Side-chain changes in a minibinder against a DUF3168 domain-containing protein

The starting design was an 80-residue minibinder that laid three helices against a DUF3168 domain-containing protein.

Target: MNEDNIYALLSPLAEGRVYPYVAPLGSDGKPSVSPPWIIFSIVDDVSADVLCGQAESRVSVQVDVYATTITESRSLRDLALASLKQLNPTEVVKIPGYEPDYRLYRATLDFKVTP

Starting design: NKEEKKLEKLLKKIRKAIKEIRKFQKKYRKDEDKFKEGEKEYNKLRRENFKENPDLYKEFYKLWRKHLKKKAKEKEKEEQ

Folding the sequences together gives this model.
Amino acid sequence: MNEDNIYALLSPLAEGRVYPYVAPLGSDGKPSVSPPWIIFSIVDDVSADVLCGQAESRVSVQVDVYATTITESRSLRDLALASLKQLNPTEVVKIPGYEPDYRLYRATLDFKVTP
Amino acid sequence: NKEEKKLEKLLKKIRKAIKEIRKFQKKYRKDEDKFKEGEKEYNKLRRENFKENPDLYKEFYKLWRKHLKKKAKEKEKEEQ
Repeated sequence: MNEDNIYALLSPLAEGRVYPYVAPLGSDGKPSVSPPWIIFSIVDDVSADVLCGQAESRVSVQVDVYATTITESRSLRDLALASLKQLNPTEVVKIPGYEPDYRLYRATLDFKVTP
Repeated sequence: NKEEKKLEKLLKKIRKAIKEIRKFQKKYRKDEDKFKEGEKEYNKLRRENFKENPDLYKEFYKLWRKHLKKKAKEKEKEEQ
């Protein structure tokens, strides 16, 4: 499971404004695209969950939705989770936030996938 | 292909950087009193990494877009 798999599942969302790790940057070092957009990241999480015995081959994925309203950010995050259903995401965490540098709301989805 | 190999090298470099930044996030998530502060610091460090490495991420995105076009053409040929 890699960036291609996640991109293929998320790419219909946000009018295709779906990017790995960082949105396209302009000359000022800030995103050059209009919200909403979606960022996804493969983050290694080697923390063991010894109670479940699931940690050893698990990949952690983070999805960040940036939008001009709280409602839009959370709705698009829920659509993203639904689009990722075939990966059988586990330990799903929803984290609200605000990105002051972009002046946008951020809705984060953090989950684990067994490859 | 040289461009695909370069893309893979950049992905490995980016994944490594994000993994290091995520260690701060994981540390603070175990502390209920510092959870929100940890998320703010994690996101700040991500932004700083992108701003401090503009040529890296510009080249990454260029290669990623080419990669996506290549995958789309391969899919069209399989469907013919």

Helices 1 and 2 covered the target's strands and neighboring loops, pairing basic side chains with acidic ones. Helix 3 reached a target helix, and all three gathered around the target stretch from Y19 to P24. All structures and outcomes here were computed from models of the interface, not measured. Each candidate was made from, and compared with, the best design so far, called the reference.

The first candidate carried R29P in helix 1, where the arginine had formed a salt bridge with target D110. It was predicted to bind worse. Proline made no lasting contact, and binder Y42 lost its hydrogen bond to target Q62. The missing charge probably mattered, and proline may also have strained the helix.

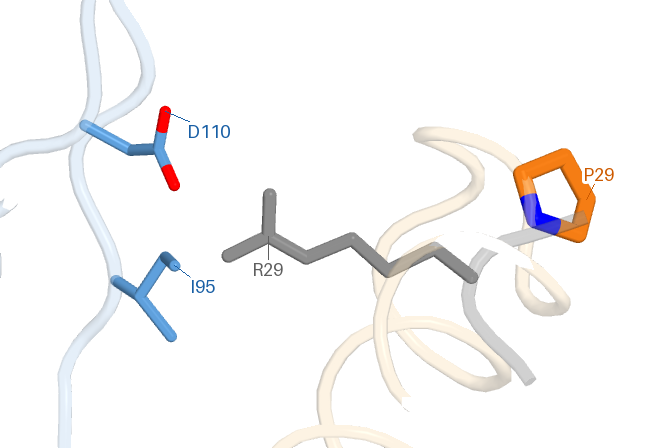
R29P near target I95 and D110, with the old side chain gray, the new one orange and target residues blue. These views use one predicted model apiece and draw its polar contacts as dashes; the description keeps to bonds found in a majority of the models.

In helix 3, H67K replaced a histidine that lay against target D4 and hydrogen-bonded to it. The calculation disfavored it. Lysine formed a salt bridge with that aspartate, apparently a poor exchange for the ring's close fit.

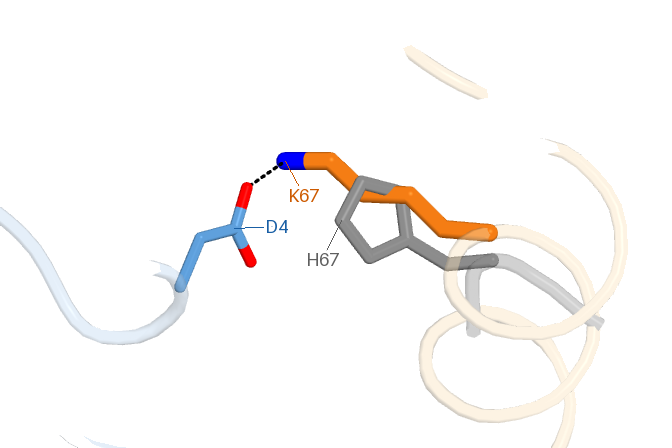
H67K beside target D4.

N43D altered a helix 2 asparagine resting on target R106. This candidate came out behind in the prediction. Aspartate kept the packing and added a salt bridge, so the contacts alone did not explain the result.

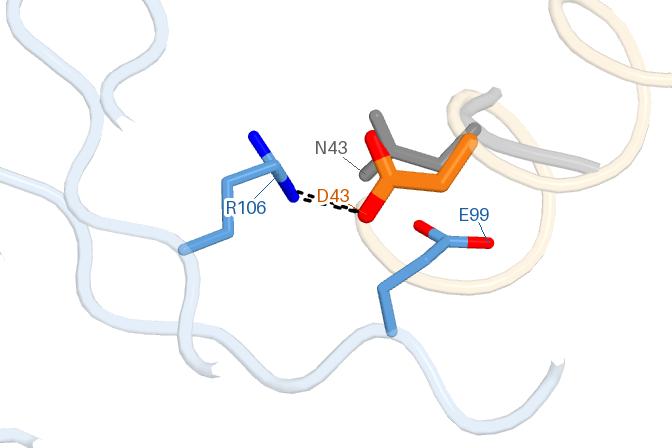
N43D with target E99 and R106.

Q25E and R46Q came together. In helix 1, Q25 had grazed target Q62 and D110; in helix 2, R46 had paired with target D64, close to the positive target R106. The candidate was a far poorer predicted binder. E25 bridged to target R106, Q46 held no stable contact, and the binder shifted. Removing positive charge and adding negative charge probably suited this acidic face badly, though neither change was tested alone.

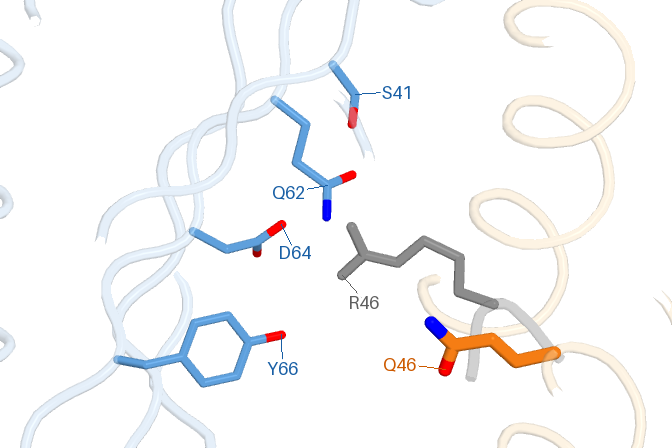
R46Q among target S41, Q62, D64 and Y66.

F35L exchanged a helix 2 ring that leaned on target I95. Predicted binding was worse. Leucine no longer touched the target steadily, and polar links from binder Y42 and K51 disappeared, suggesting that the larger ring helped seat the helix.

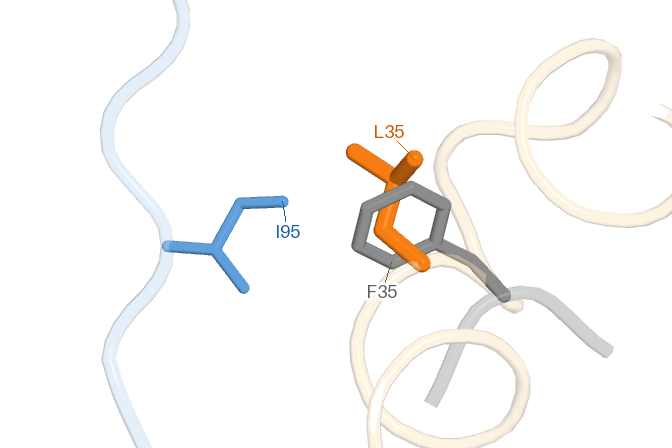
F35L next to target I95.

K19R in helix 1 was combined with E39R in helix 2. The lysine had brushed target D44, and the glutamate had rested on target I95. The pair was disfavored by the calculation. R19 met target V43, while R39 kept its packing and bonded to target Q62 and D110. Binder Y42 lost its hydrogen bond to that glutamine, possibly through competition with R39.

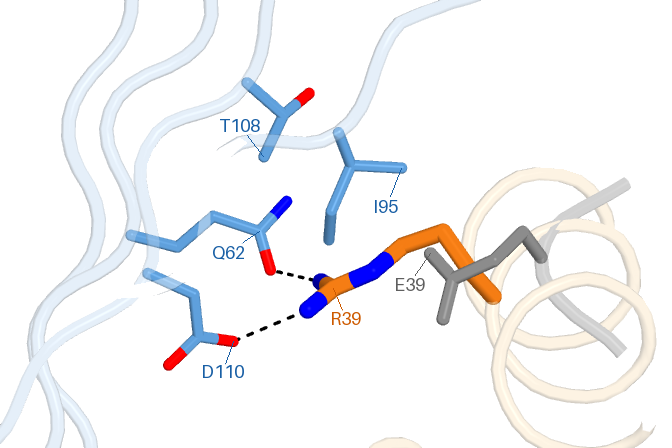
E39R with target Q62, I95, T108 and D110.

R46A and Y61H replaced the partner of target D64 and a helix 3 tyrosine lying on target Y19 and P24. This candidate was predicted to bind far worse. H61 added contacts, including a hydrogen bond to the backbone of target V22, but A46 engaged nothing consistently and the binder moved. Both candidates lacking R46 had shifted, which suggested an anchoring role for it.

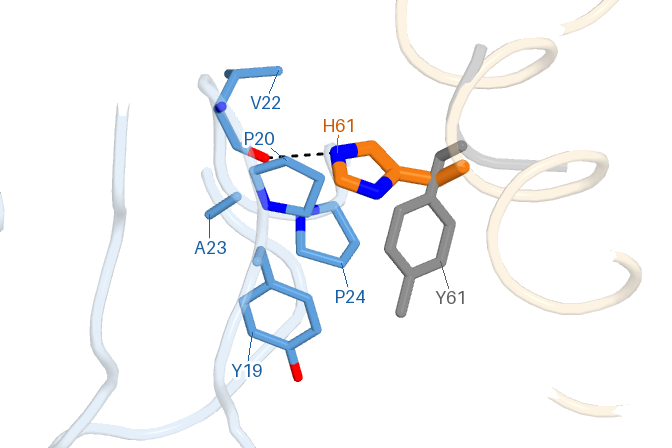
Y61H against target Y19, P20, V22, A23 and P24.

In helix 1, R15Q and R29E replaced arginines paired with target E3 and D110, respectively. The design came out far behind in the prediction. Q15 reached target Y21 and the backbone of target I42, whereas E29 found no steady partner. Losing the salt bridges while placing an acid near an aspartate was the likely cost.

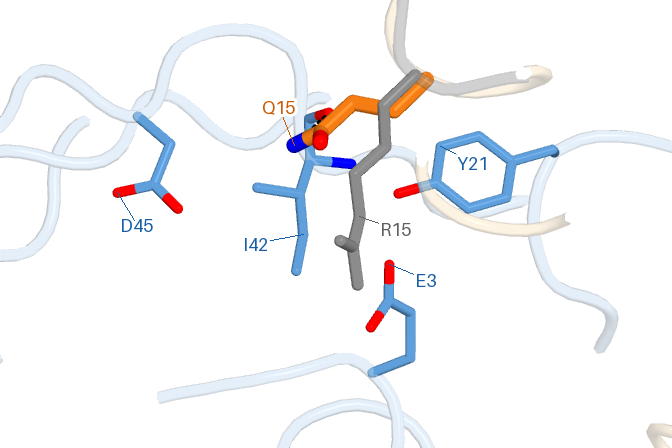
R15Q with target E3, Y21, I42 and D45.

L11K changed a helix 1 leucine touching target E3, and N43D again changed the neighbor of target R106. The result was a poorer predicted binder. Each new side chain formed a salt bridge with its predecessor's partner, perhaps without repaying the cost of shedding water. Since N43D had been disfavored alone, the effect of L11K remained unclear.

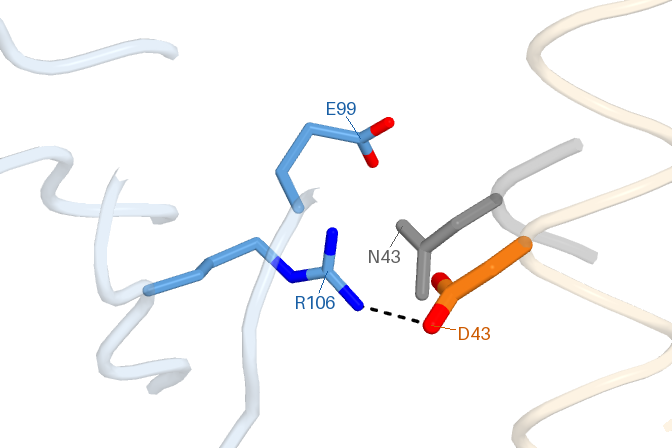
N43D near target E99 and R106.

R22Q replaced a helix 1 arginine that lay across target V43 and paired with target D110, near the positive target K112. It was predicted to bind worse. Glutamine only skimmed target S41, V43 and Q62. Arginine's reach and charge seemed to outweigh any repulsion from the lysine.

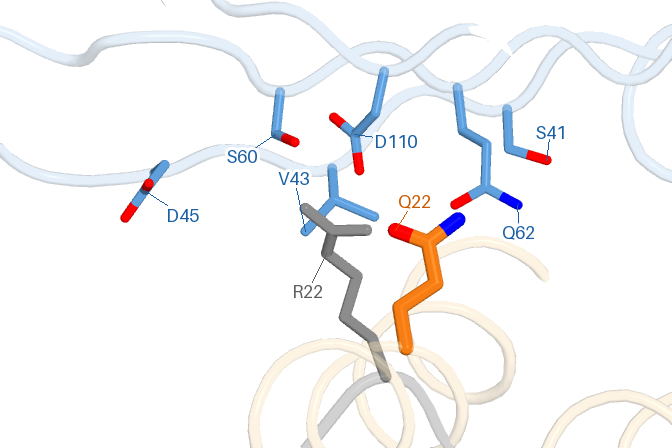
R22Q among target S41, V43, Q62 and D110.

K19R returned with K26L, also in helix 1. K19 had lightly touched target D44, and K26 had no regular partner. The prediction was essentially level with the reference. Both new side chains made only glancing contacts around that aspartate. Binder R46 traded its salt bridge for hydrogen bonds to target S41 and the backbone of target Y21, possibly an even exchange.

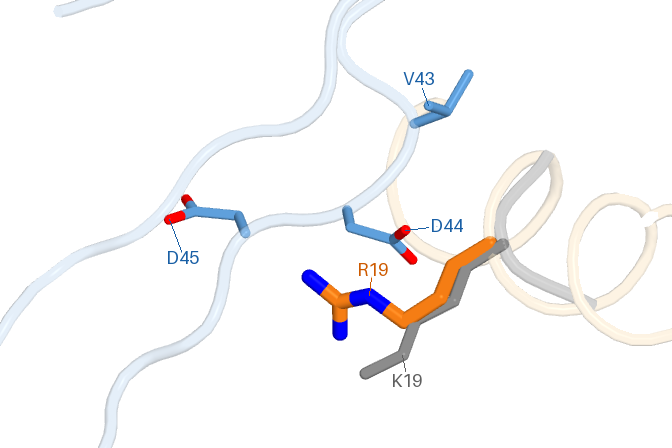
K19R beside target V43, D44 and D45.

R47K changed a helix 2 arginine that lay on target E99 and D101 and paired with the former, while Y61V changed the tyrosine on target Y19 and P24. The calculation showed no clear preference. K47 bridged to both acids and V61 still met the proline, which may have preserved what mattered. The starting design remained the reference.

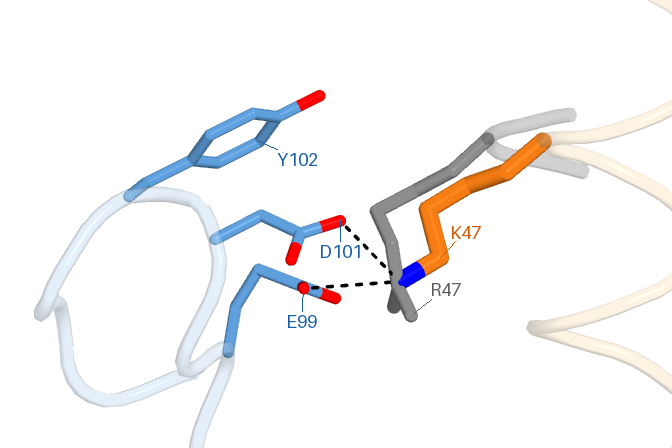
R47K with target E99, D101 and Y102.

I18M altered a helix 1 residue nestled against target Y21 and V43, and E32P a loop residue with no settled target contact. This candidate was predicted to bind better and became the reference. Methionine kept the same partners, and proline stayed off the interface; binder K19 and K26 now engaged target D44. A more adaptable hydrophobic side chain or a stiffer loop could have helped, but the two were not separated.

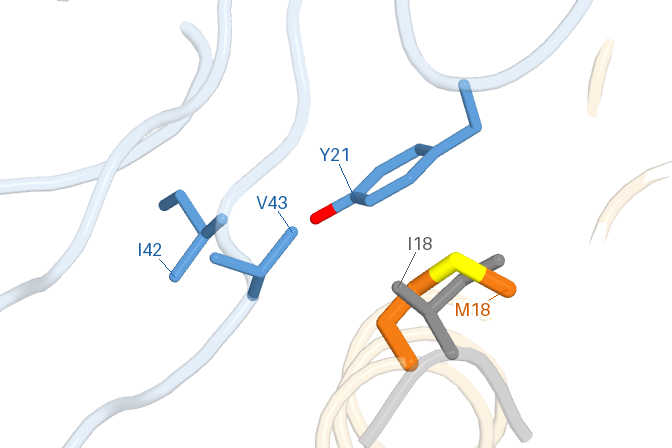
I18M against target Y21, I42 and V43.

On this background came Q25R and K26R. Q25 had grazed target Q62 and D110, and K26 had formed a salt bridge with target D44. The pair came out behind in the prediction. R25 bonded to both of the glutamine's neighbors, but R26 merely brushed target V46, and binder M18 left target V43. Those losses apparently outweighed the new bonds.

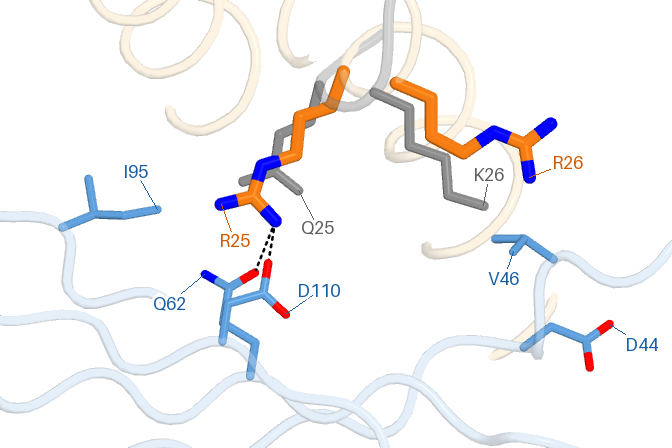
Q25R and K26R with target D44, V46, Q62 and D110.

D31N changed a loop residue with no consistent target contact, and F50I a helix 2 ring lying on target Y21 and V22. The calculation disfavored the combination. N31 remained unengaged, I50 retained only the valine, and binder Y42 and K51 lost polar contacts. Reduced aromatic packing was a plausible cause.

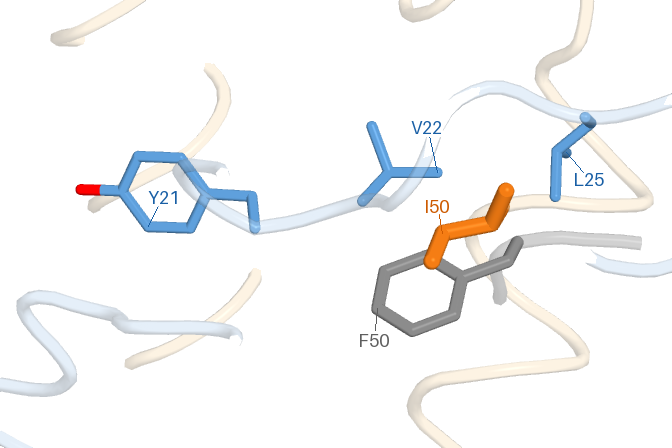
F50I near target Y21, V22 and L25.

R22M and K26R replaced the arginine on target V43 and D110 and the lysine paired with target D44. This was a much poorer predicted binder. M22 lay against target V43 and Q62, while R26 turned to target S60 and D110. As in the other K26R candidate, binder M18 lost target V43, so relocating the salt bridge may have disturbed the fit of helix 1.

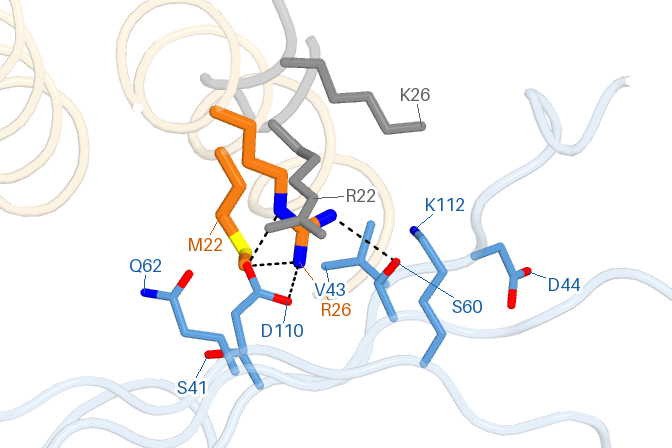
R22M and K26R among target V43, D44, S60, Q62 and D110.

F24V replaced a helix 1 phenylalanine that had no persistent contact with the target. It came out ahead in the prediction and became the reference. Valine made no such contact either, so the interface offered no explanation; an effect on the binder's own packing was possible.

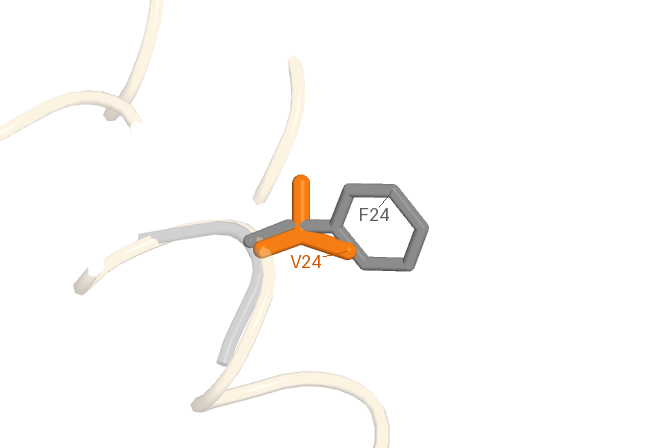
F24V, with no target residue close enough to be drawn.

The best design overall carried I18M, F24V and E32P. It was predicted to bind far better than the starting design, with a confidently modelled interface.

Final design: NKEEKKLEKLLKKIRKAMKEIRKVQKKYRKDPDKFKEGEKEYNKLRRENFKENPDLYKEFYKLWRKHLKKKAKEKEKEEQ

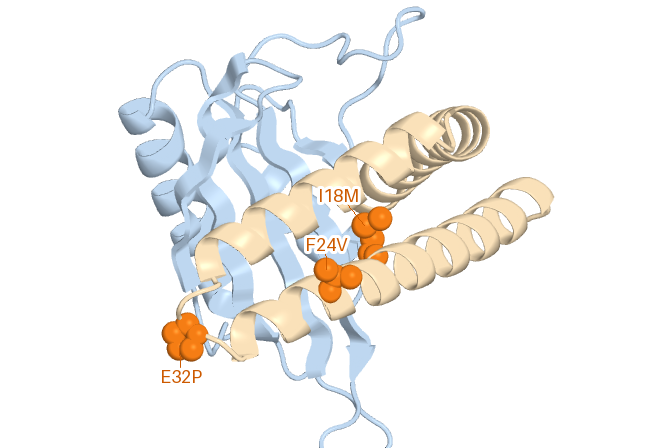
The final complex, with the target pale blue, the binder pale orange and the changed side chains as orange spheres.

Against this target, the predictions favored long basic side chains facing the acids: binder R15 at target E3, R22 and R29 at target D110, K26 at target D44, R46 near target D64, and arginine or lysine at position 47 by target E99. They also favored substantial hydrophobic groups, with binder M18 and F50 around target Y21 and binder F35 on target I95. Binder Y42 and H67 supplied both packing and hydrogen bonds, while F60 and W64 covered target P20 but were never varied. Several of these preferences rested on paired changes.

The calculations argued against trading the interface arginines for neutral or acidic residues, shrinking the rings at binder positions 35 and 50, or placing aspartate at 43. They favored preserving existing packing over adding salt bridges, and showed that a binder position away from the interface, such as 24, could also be worth varying.